Working a nanobody against an EthD family reductase

The starting design was a nanobody (VHH) set against a helix and neighboring strand of an EthD family reductase from Sphingomonas. All structures here were predicted, and every binding outcome was computed from them rather than measured.

Target: MITVTITYPNVEGATFDWGYYQRVHLPMVGQKLSPFGLTMASVFRGVDTAGGGKPQFIAMCLLTFADEQSGRNAMESEGAGELGKDVAKFTNIQPVVQFNKPID

Starting nanobody: QVQLQESGGGLVEAGGSLRLSCLGSGLTRPLDSMGWFRQAPGKEREFVASIIWSLNSINYADSVKGRFTISRDNAKNTVYLQMSSLKPEDTAVYYCAGSQRLSAPVWGQGTQVTVSS

Predicted starting complex, target first:
């Protein structure tokens, strides 16, 4: 299994339209990537740091795929390209995308 | 331990309909997703349909769009696949799959669907 993390750093001047993200972008993620073996997602809103400061990330999305090749195929797909273009409709943040494996 | 049980498979004529059910049991917390995959003899397992709650999405493979409908009960422990306008190429073993957050998917044993021409 492989997990793709998509994080939105809380940079100065960041804007983030949660309504669009939840109603439009997230359902589109499921629709475009499920054919490539997307099995689960965990989506988080940043709250604060342990010291009580502003969160380092506005949002974090964790996408889990059945295997590494499925996750890589998904992220290279035409649908992933469409998702990338849609980012500008809800945020001015450049998301950071990373592939991760379980440590066990 | 989470377990999934499929039912509703069988033999049906082309153009006909079937409804598959998948019941989840052993749940200590809700499933985040449930869905259907199928495998014909000598072929790789392929995605059919899913619901992913955290994405608020209902998802279909192109080959079944407009013909198949996935739905769920209010308790989120049962999903259904309503299949209509069935074709011989829909013949396969249909597997239910479900995932809890941060967990590997759990698979059912499969139910055979055979569509005769």

Numbering runs sequentially along each chain, with no antibody scheme. CDR2 supplied most of the interface: L55 lay against target L26, V29 and A41, S57 met target P27, and N59 hydrogen-bonded to the target helix at Q31 and S34. I52 rested on target L38, while S33 and S54 bonded to the backbone of target T39 and A41, respectively. Around them, framework F47 covered target S34 and P35, D32 met target M40, and P105 met target T39.

1. When L to Q at position 55 and N to S at position 59 were modeled, the complex was strongly destabilized. No reliable pose emerged. Glutamine probably suited the hydrophobic patch at target L26 and V29 poorly, and serine may have been too short for N59's hydrogen bonds, but the two effects were not separated.

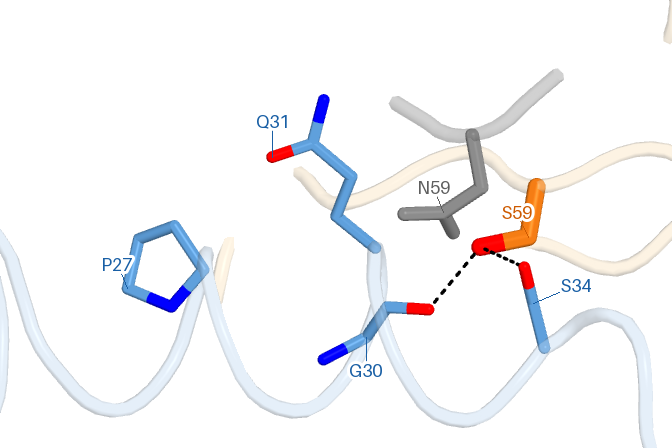
N to S at position 59, with the old side chain gray, the new one orange, and target P27, G30, Q31 and S34 blue. Only one of the repeated predictions is pictured each time, with dashes for its possible hydrogen bonds; the text follows the consensus of the predictions, so the two can differ.

2. The way I saw it, L to H at position 55 with S to N at position 57 was a loss for predicted binding. The nanobody could not be placed with confidence. A more polar residue had again replaced the leucine, although crowding at target P27 could also have contributed.

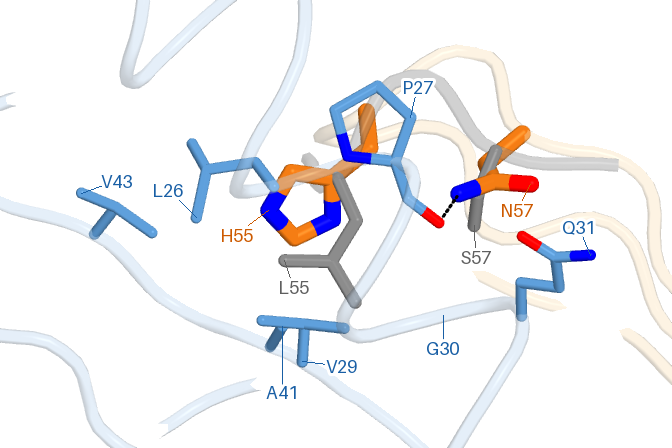
L to H at position 55 and S to N at position 57, near target L26, P27, V29 and A41.

3. Against the target, the form with R to K at position 101 was predicted to perform better, and it became the baseline. This CDR3 arginine had only grazed target M40 and S42. Lysine kept the charge and grazed target A41 too, which hardly explained the gain.

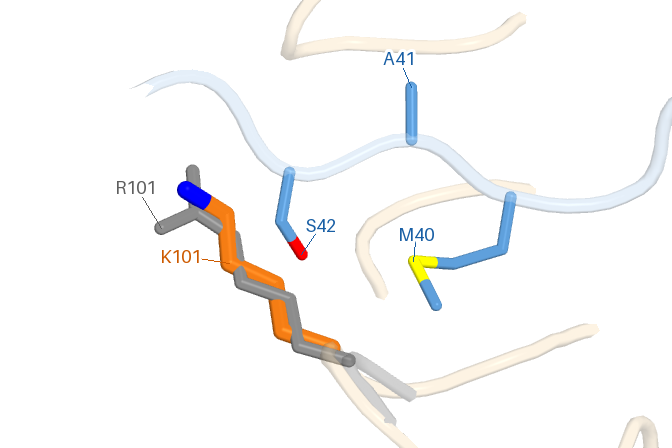
R to K at position 101, beside target M40, A41 and S42.

4. With S to V at position 33 and S to E at position 57 in place, the modeled binder fell far short of the baseline. Its pose was uncertain. Valine lacked a hydroxyl to offer the backbone of target T39, and glutamate would have brought a charge beside the nonpolar ring of target P27. Either could have hurt.

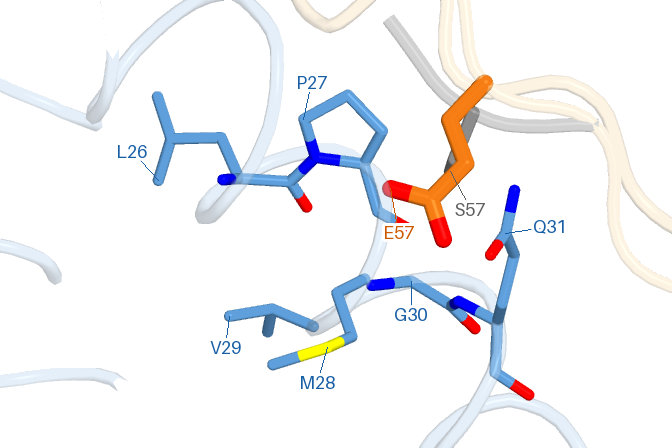
S to E at position 57, laid onto the earlier design's pose beside target L26 through Q31.

5. For the variant with D to P at position 32, S to T at position 50 and L to R at position 102, predicted affinity fell sharply. The original residues had only brushed target S34, M40 and A41, and no dependable pose remained. Proline may have distorted CDR1, but those light contacts identified no culprit.

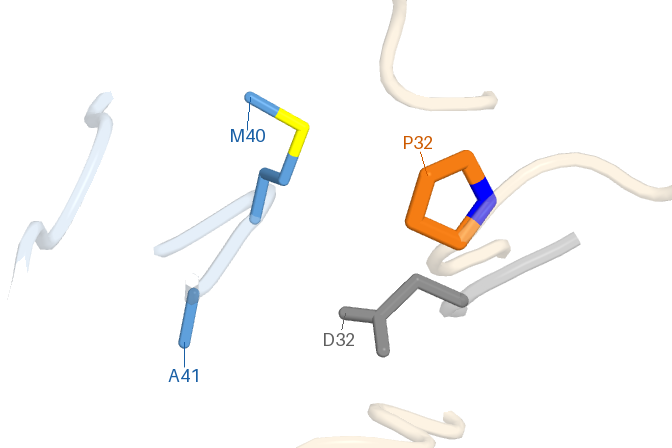
D to P at position 32, beside target M40 and A41.

6. When Q to D at position 100 was modeled, the complex was greatly destabilized. Glutamine had made only glancing contact with target M40, and the variant had no trustworthy placement. The shorter, charged side chain perhaps disturbed CDR3 itself.

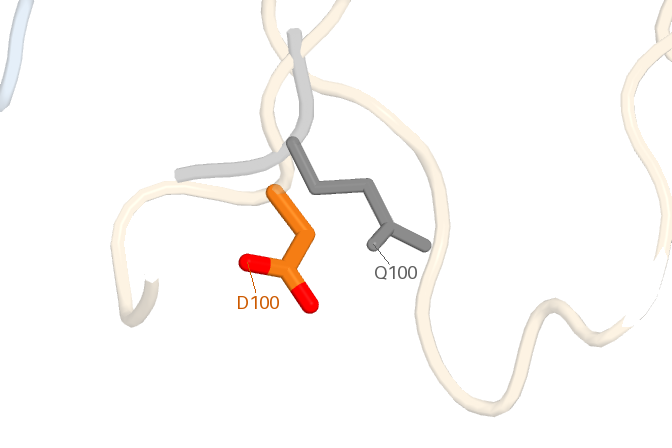
Q to D at position 100, with no target residue close enough to draw.

7. I read N to G at position 56 as a large loss for predicted binding. Both residues just skimmed target P27, but neighboring S57 lost its packing there, while L102 picked up target F44. Glycine's flexibility may have loosened the CDR2 turn that presented L55 and S57.

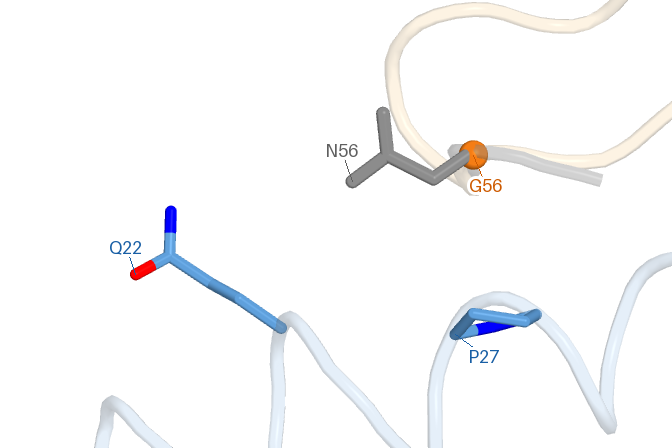
N to G at position 56, with target Q22 and P27.

8. The form with S to T at position 57 and N to M at position 59 performed far worse than the baseline in the prediction. It found no convincing pose. Methionine could not reproduce asparagine's hydrogen bonds to target S34 and the Q31 backbone, a likely cost, though threonine's extra bulk at target P27 may have mattered too.

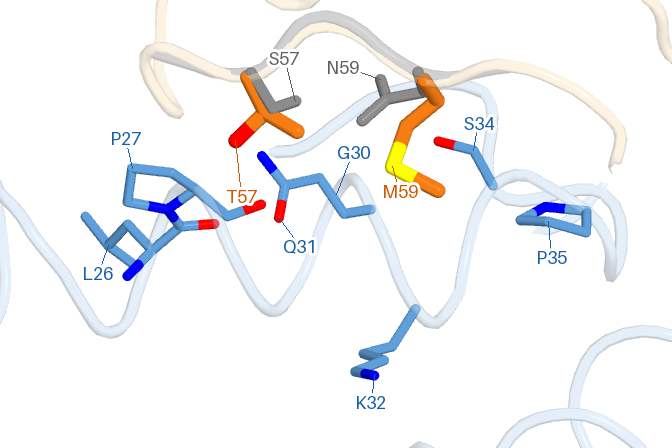
N to M at position 59 and S to T at position 57, laid onto the earlier pose near target P27, G30, Q31 and S34.

9. With S to F at position 33, S to T at position 54 and A to G at position 104, the binder was predicted to outbind the baseline, and all three were kept. F33 traded a hydrogen bond for packing on target T39 and M40. T54 retained the bond to the target A41 backbone and packed there too, plausibly through its added methyl. Position 104 still only brushed target M1. Elsewhere, S99 gained a bond to the target T39 backbone, and L102 reached target L62.

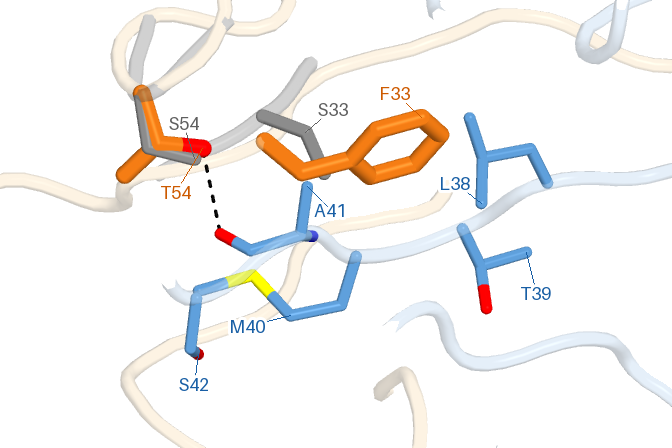
S to T at position 54 and S to F at position 33, along target L38 through S42.

10. For the reversion of F to S at position 33, predicted affinity stayed about level, so the baseline kept F33. The pose shifted: serine met target M40 and bonded to the target A41 backbone, while F47 left target S34 and P35 for T39. The ring therefore seemed dispensable for the previous step's gain.

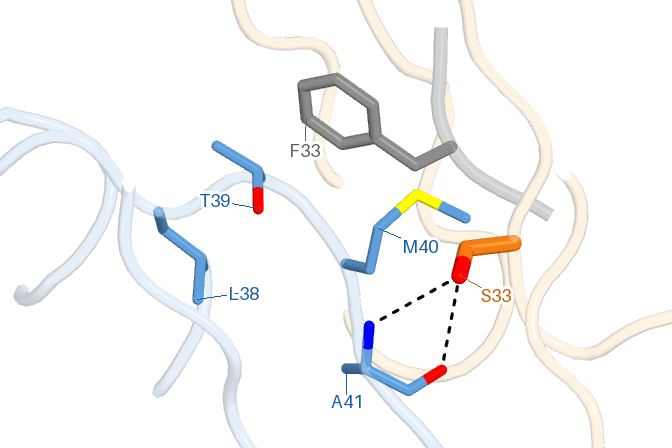
F to S at position 33, beside target L38, T39, M40 and A41.

11. Modeling S to L at position 99 with L to Y at position 102 destabilized the complex. L99 lay against target T39 and M40 but gave up serine's hydrogen bond, and Y102 lost the contact with target L62. P105 also came off target T39. New contacts, including a bond from K101 to target S42, apparently did not compensate.

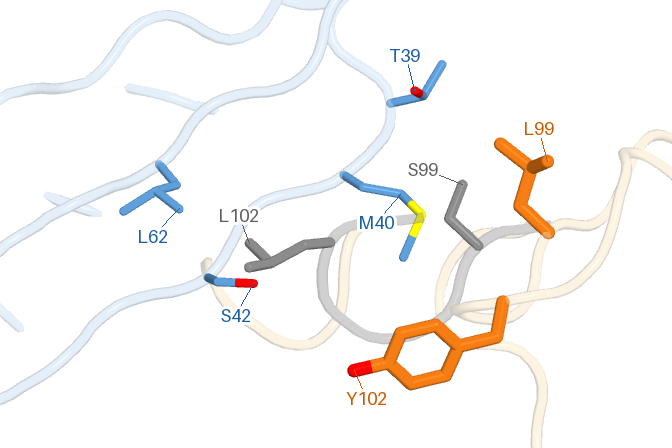
S to L at position 99 and L to Y at position 102, with target T39, M40, S42 and L62.

12. As I saw it, R to Y at position 29 with W to E at position 53 was a gain for predicted binding, and both joined the baseline. Neither position touched the target steadily, before or after, so the effect was probably indirect. T54 gained packing on target S42 and V43, while D32 and S99 stopped packing on target M40 and L102 left target L62.

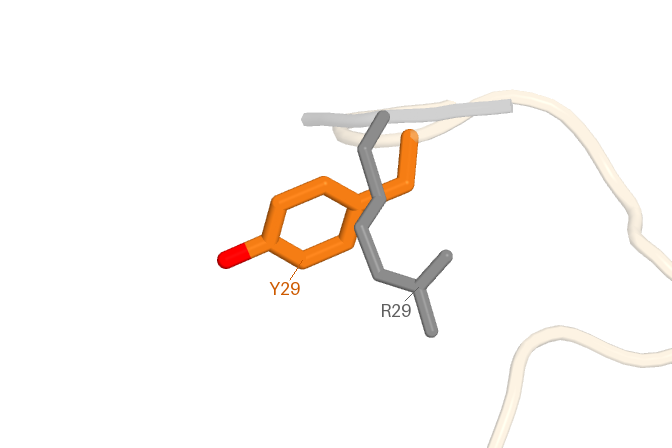
R to Y at position 29, with no target residue close enough to draw.

13. The form with Q to D at position 100 was predicted to perform better than the baseline and replaced it. Aspartate still only skimmed target M40. Framework F37 gained packing on target T39, and T54 lost its bond to the target A41 backbone. The same mutation had done badly in step 6, so the intervening changes presumably altered what CDR3 could accommodate.

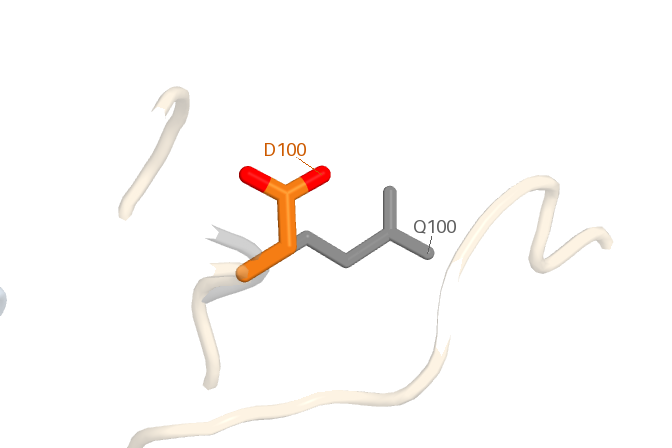
Q to D at position 100, with no target residue near enough to show.

14. With N to A at position 56, S to I at position 99 and G to S at position 104, the modeled binder underperformed the baseline. Like leucine earlier, I99 packed on target T39 without the hydrogen bond. A56 still grazed target P27, S104 had no steady contact, and F37 lost target G37 and T39. The missing hydroxyl at 99 was my suspect, though it was never tested alone.

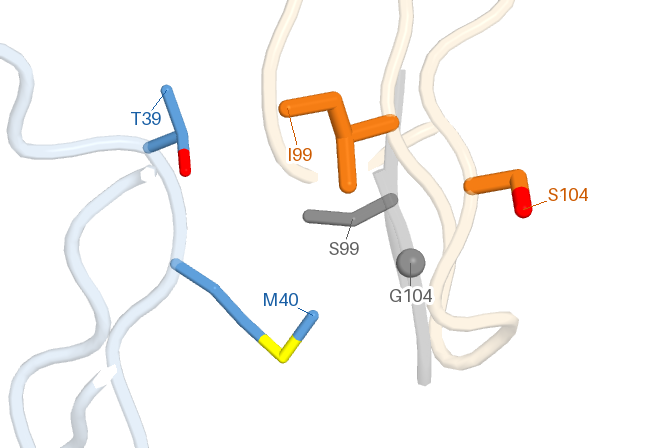
S to I at position 99 and G to S at position 104, near target T39 and M40.

15. For the variant with F to M at position 33 and S to D at position 50, computed affinity fell. M33 packed on target L38 and T39, and D50 gained a hydrogen bond to target S34. However, F37, I52 and T54 lost their packing on target T39, L38 and A41, respectively. Those losses, or partial burial of a charge, may have outweighed the new bond.

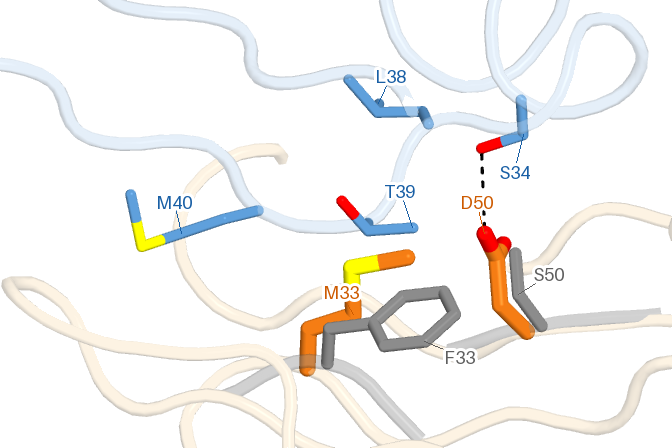
F to M at position 33 and S to D at position 50, with target S34, L38, T39 and M40.

16. When K to R at position 101 was modeled, the complex was essentially unaffected, and lysine stayed. Both residues bonded to target S42 through their own backbone, which may explain why the side chain now mattered less than in step 3.

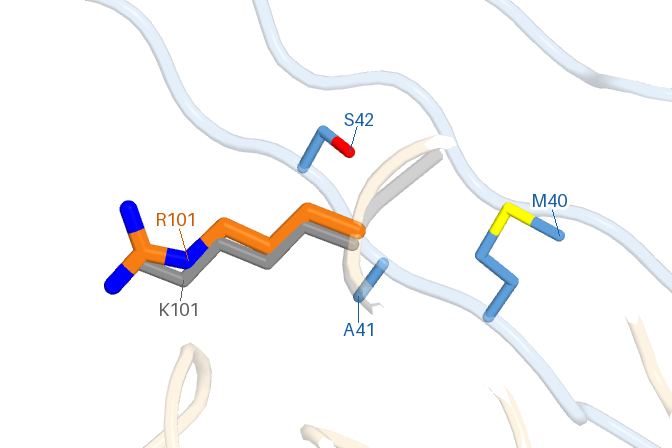
K to R at position 101, beside target M40, A41 and S42.

17. To my eye, S to Y at position 50 was a heavy loss for predicted binding. Serine had sat just within reach of target S34, and the variant had no credible pose. The large ring probably did not fit where F47 and N59 already met the helix.

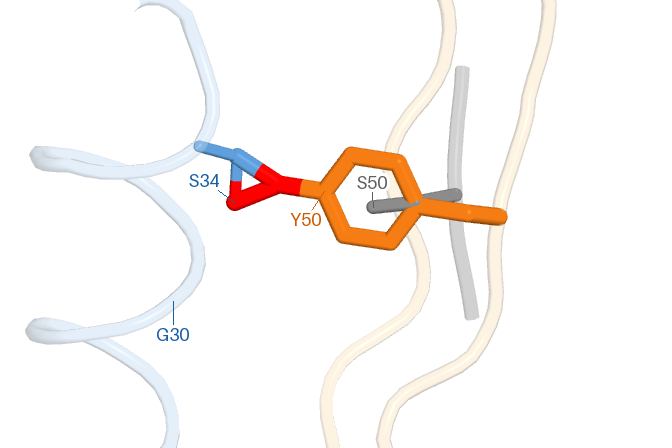
S to Y at position 50, beside target G30 and S34.

The best design overall came from step 13 and was predicted to bind far better than the start, with a confidently modeled interface. It carried Y29, F33, E53, T54, D100, K101 and G104.

Final nanobody: QVQLQESGGGLVEAGGSLRLSCLGSGLTYPLDFMGWFRQAPGKEREFVASIIETLNSINYADSVKGRFTISRDNAKNTVYLQMSSLKPEDTAVYYCAGSDKLSGPVWGQGTQVTVSS

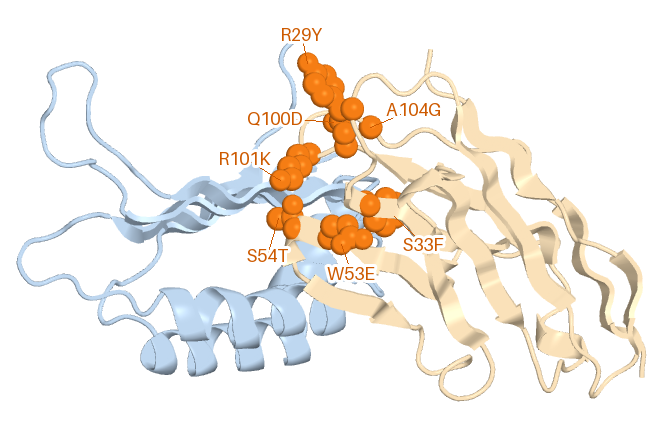
The whole final complex, with the target pale blue, the binder pale orange and side chains that differ from the start as orange spheres.

On the target's helix, the predictions favored a hydrophobic leucine at binder position 55 for target L26 and V29, a small serine at 57 beside target P27, and an amide at 59 for hydrogen bonds to target Q31 and S34. Nonpolar F47, F37 and I52 covered the helix end and adjoining loop. Along the strand, they favored threonine at 54 against target A41 through V43, a small hydroxyl at 99 for the target T39 backbone, and P105 alongside. Position 33 accepted phenylalanine or serine, and 101 ultimately accepted either lysine or arginine.

They disfavored glycine at 56 and bulk at 50. Polar replacements at 55, larger residues at 57, loss of the amide at 59 and aliphatic residues at 99 also fared poorly, though only combined mutations tested them. Positions with little direct contact were worth revisiting as the design changed, since aspartate at 100 was predicted to hurt in one background and help in another.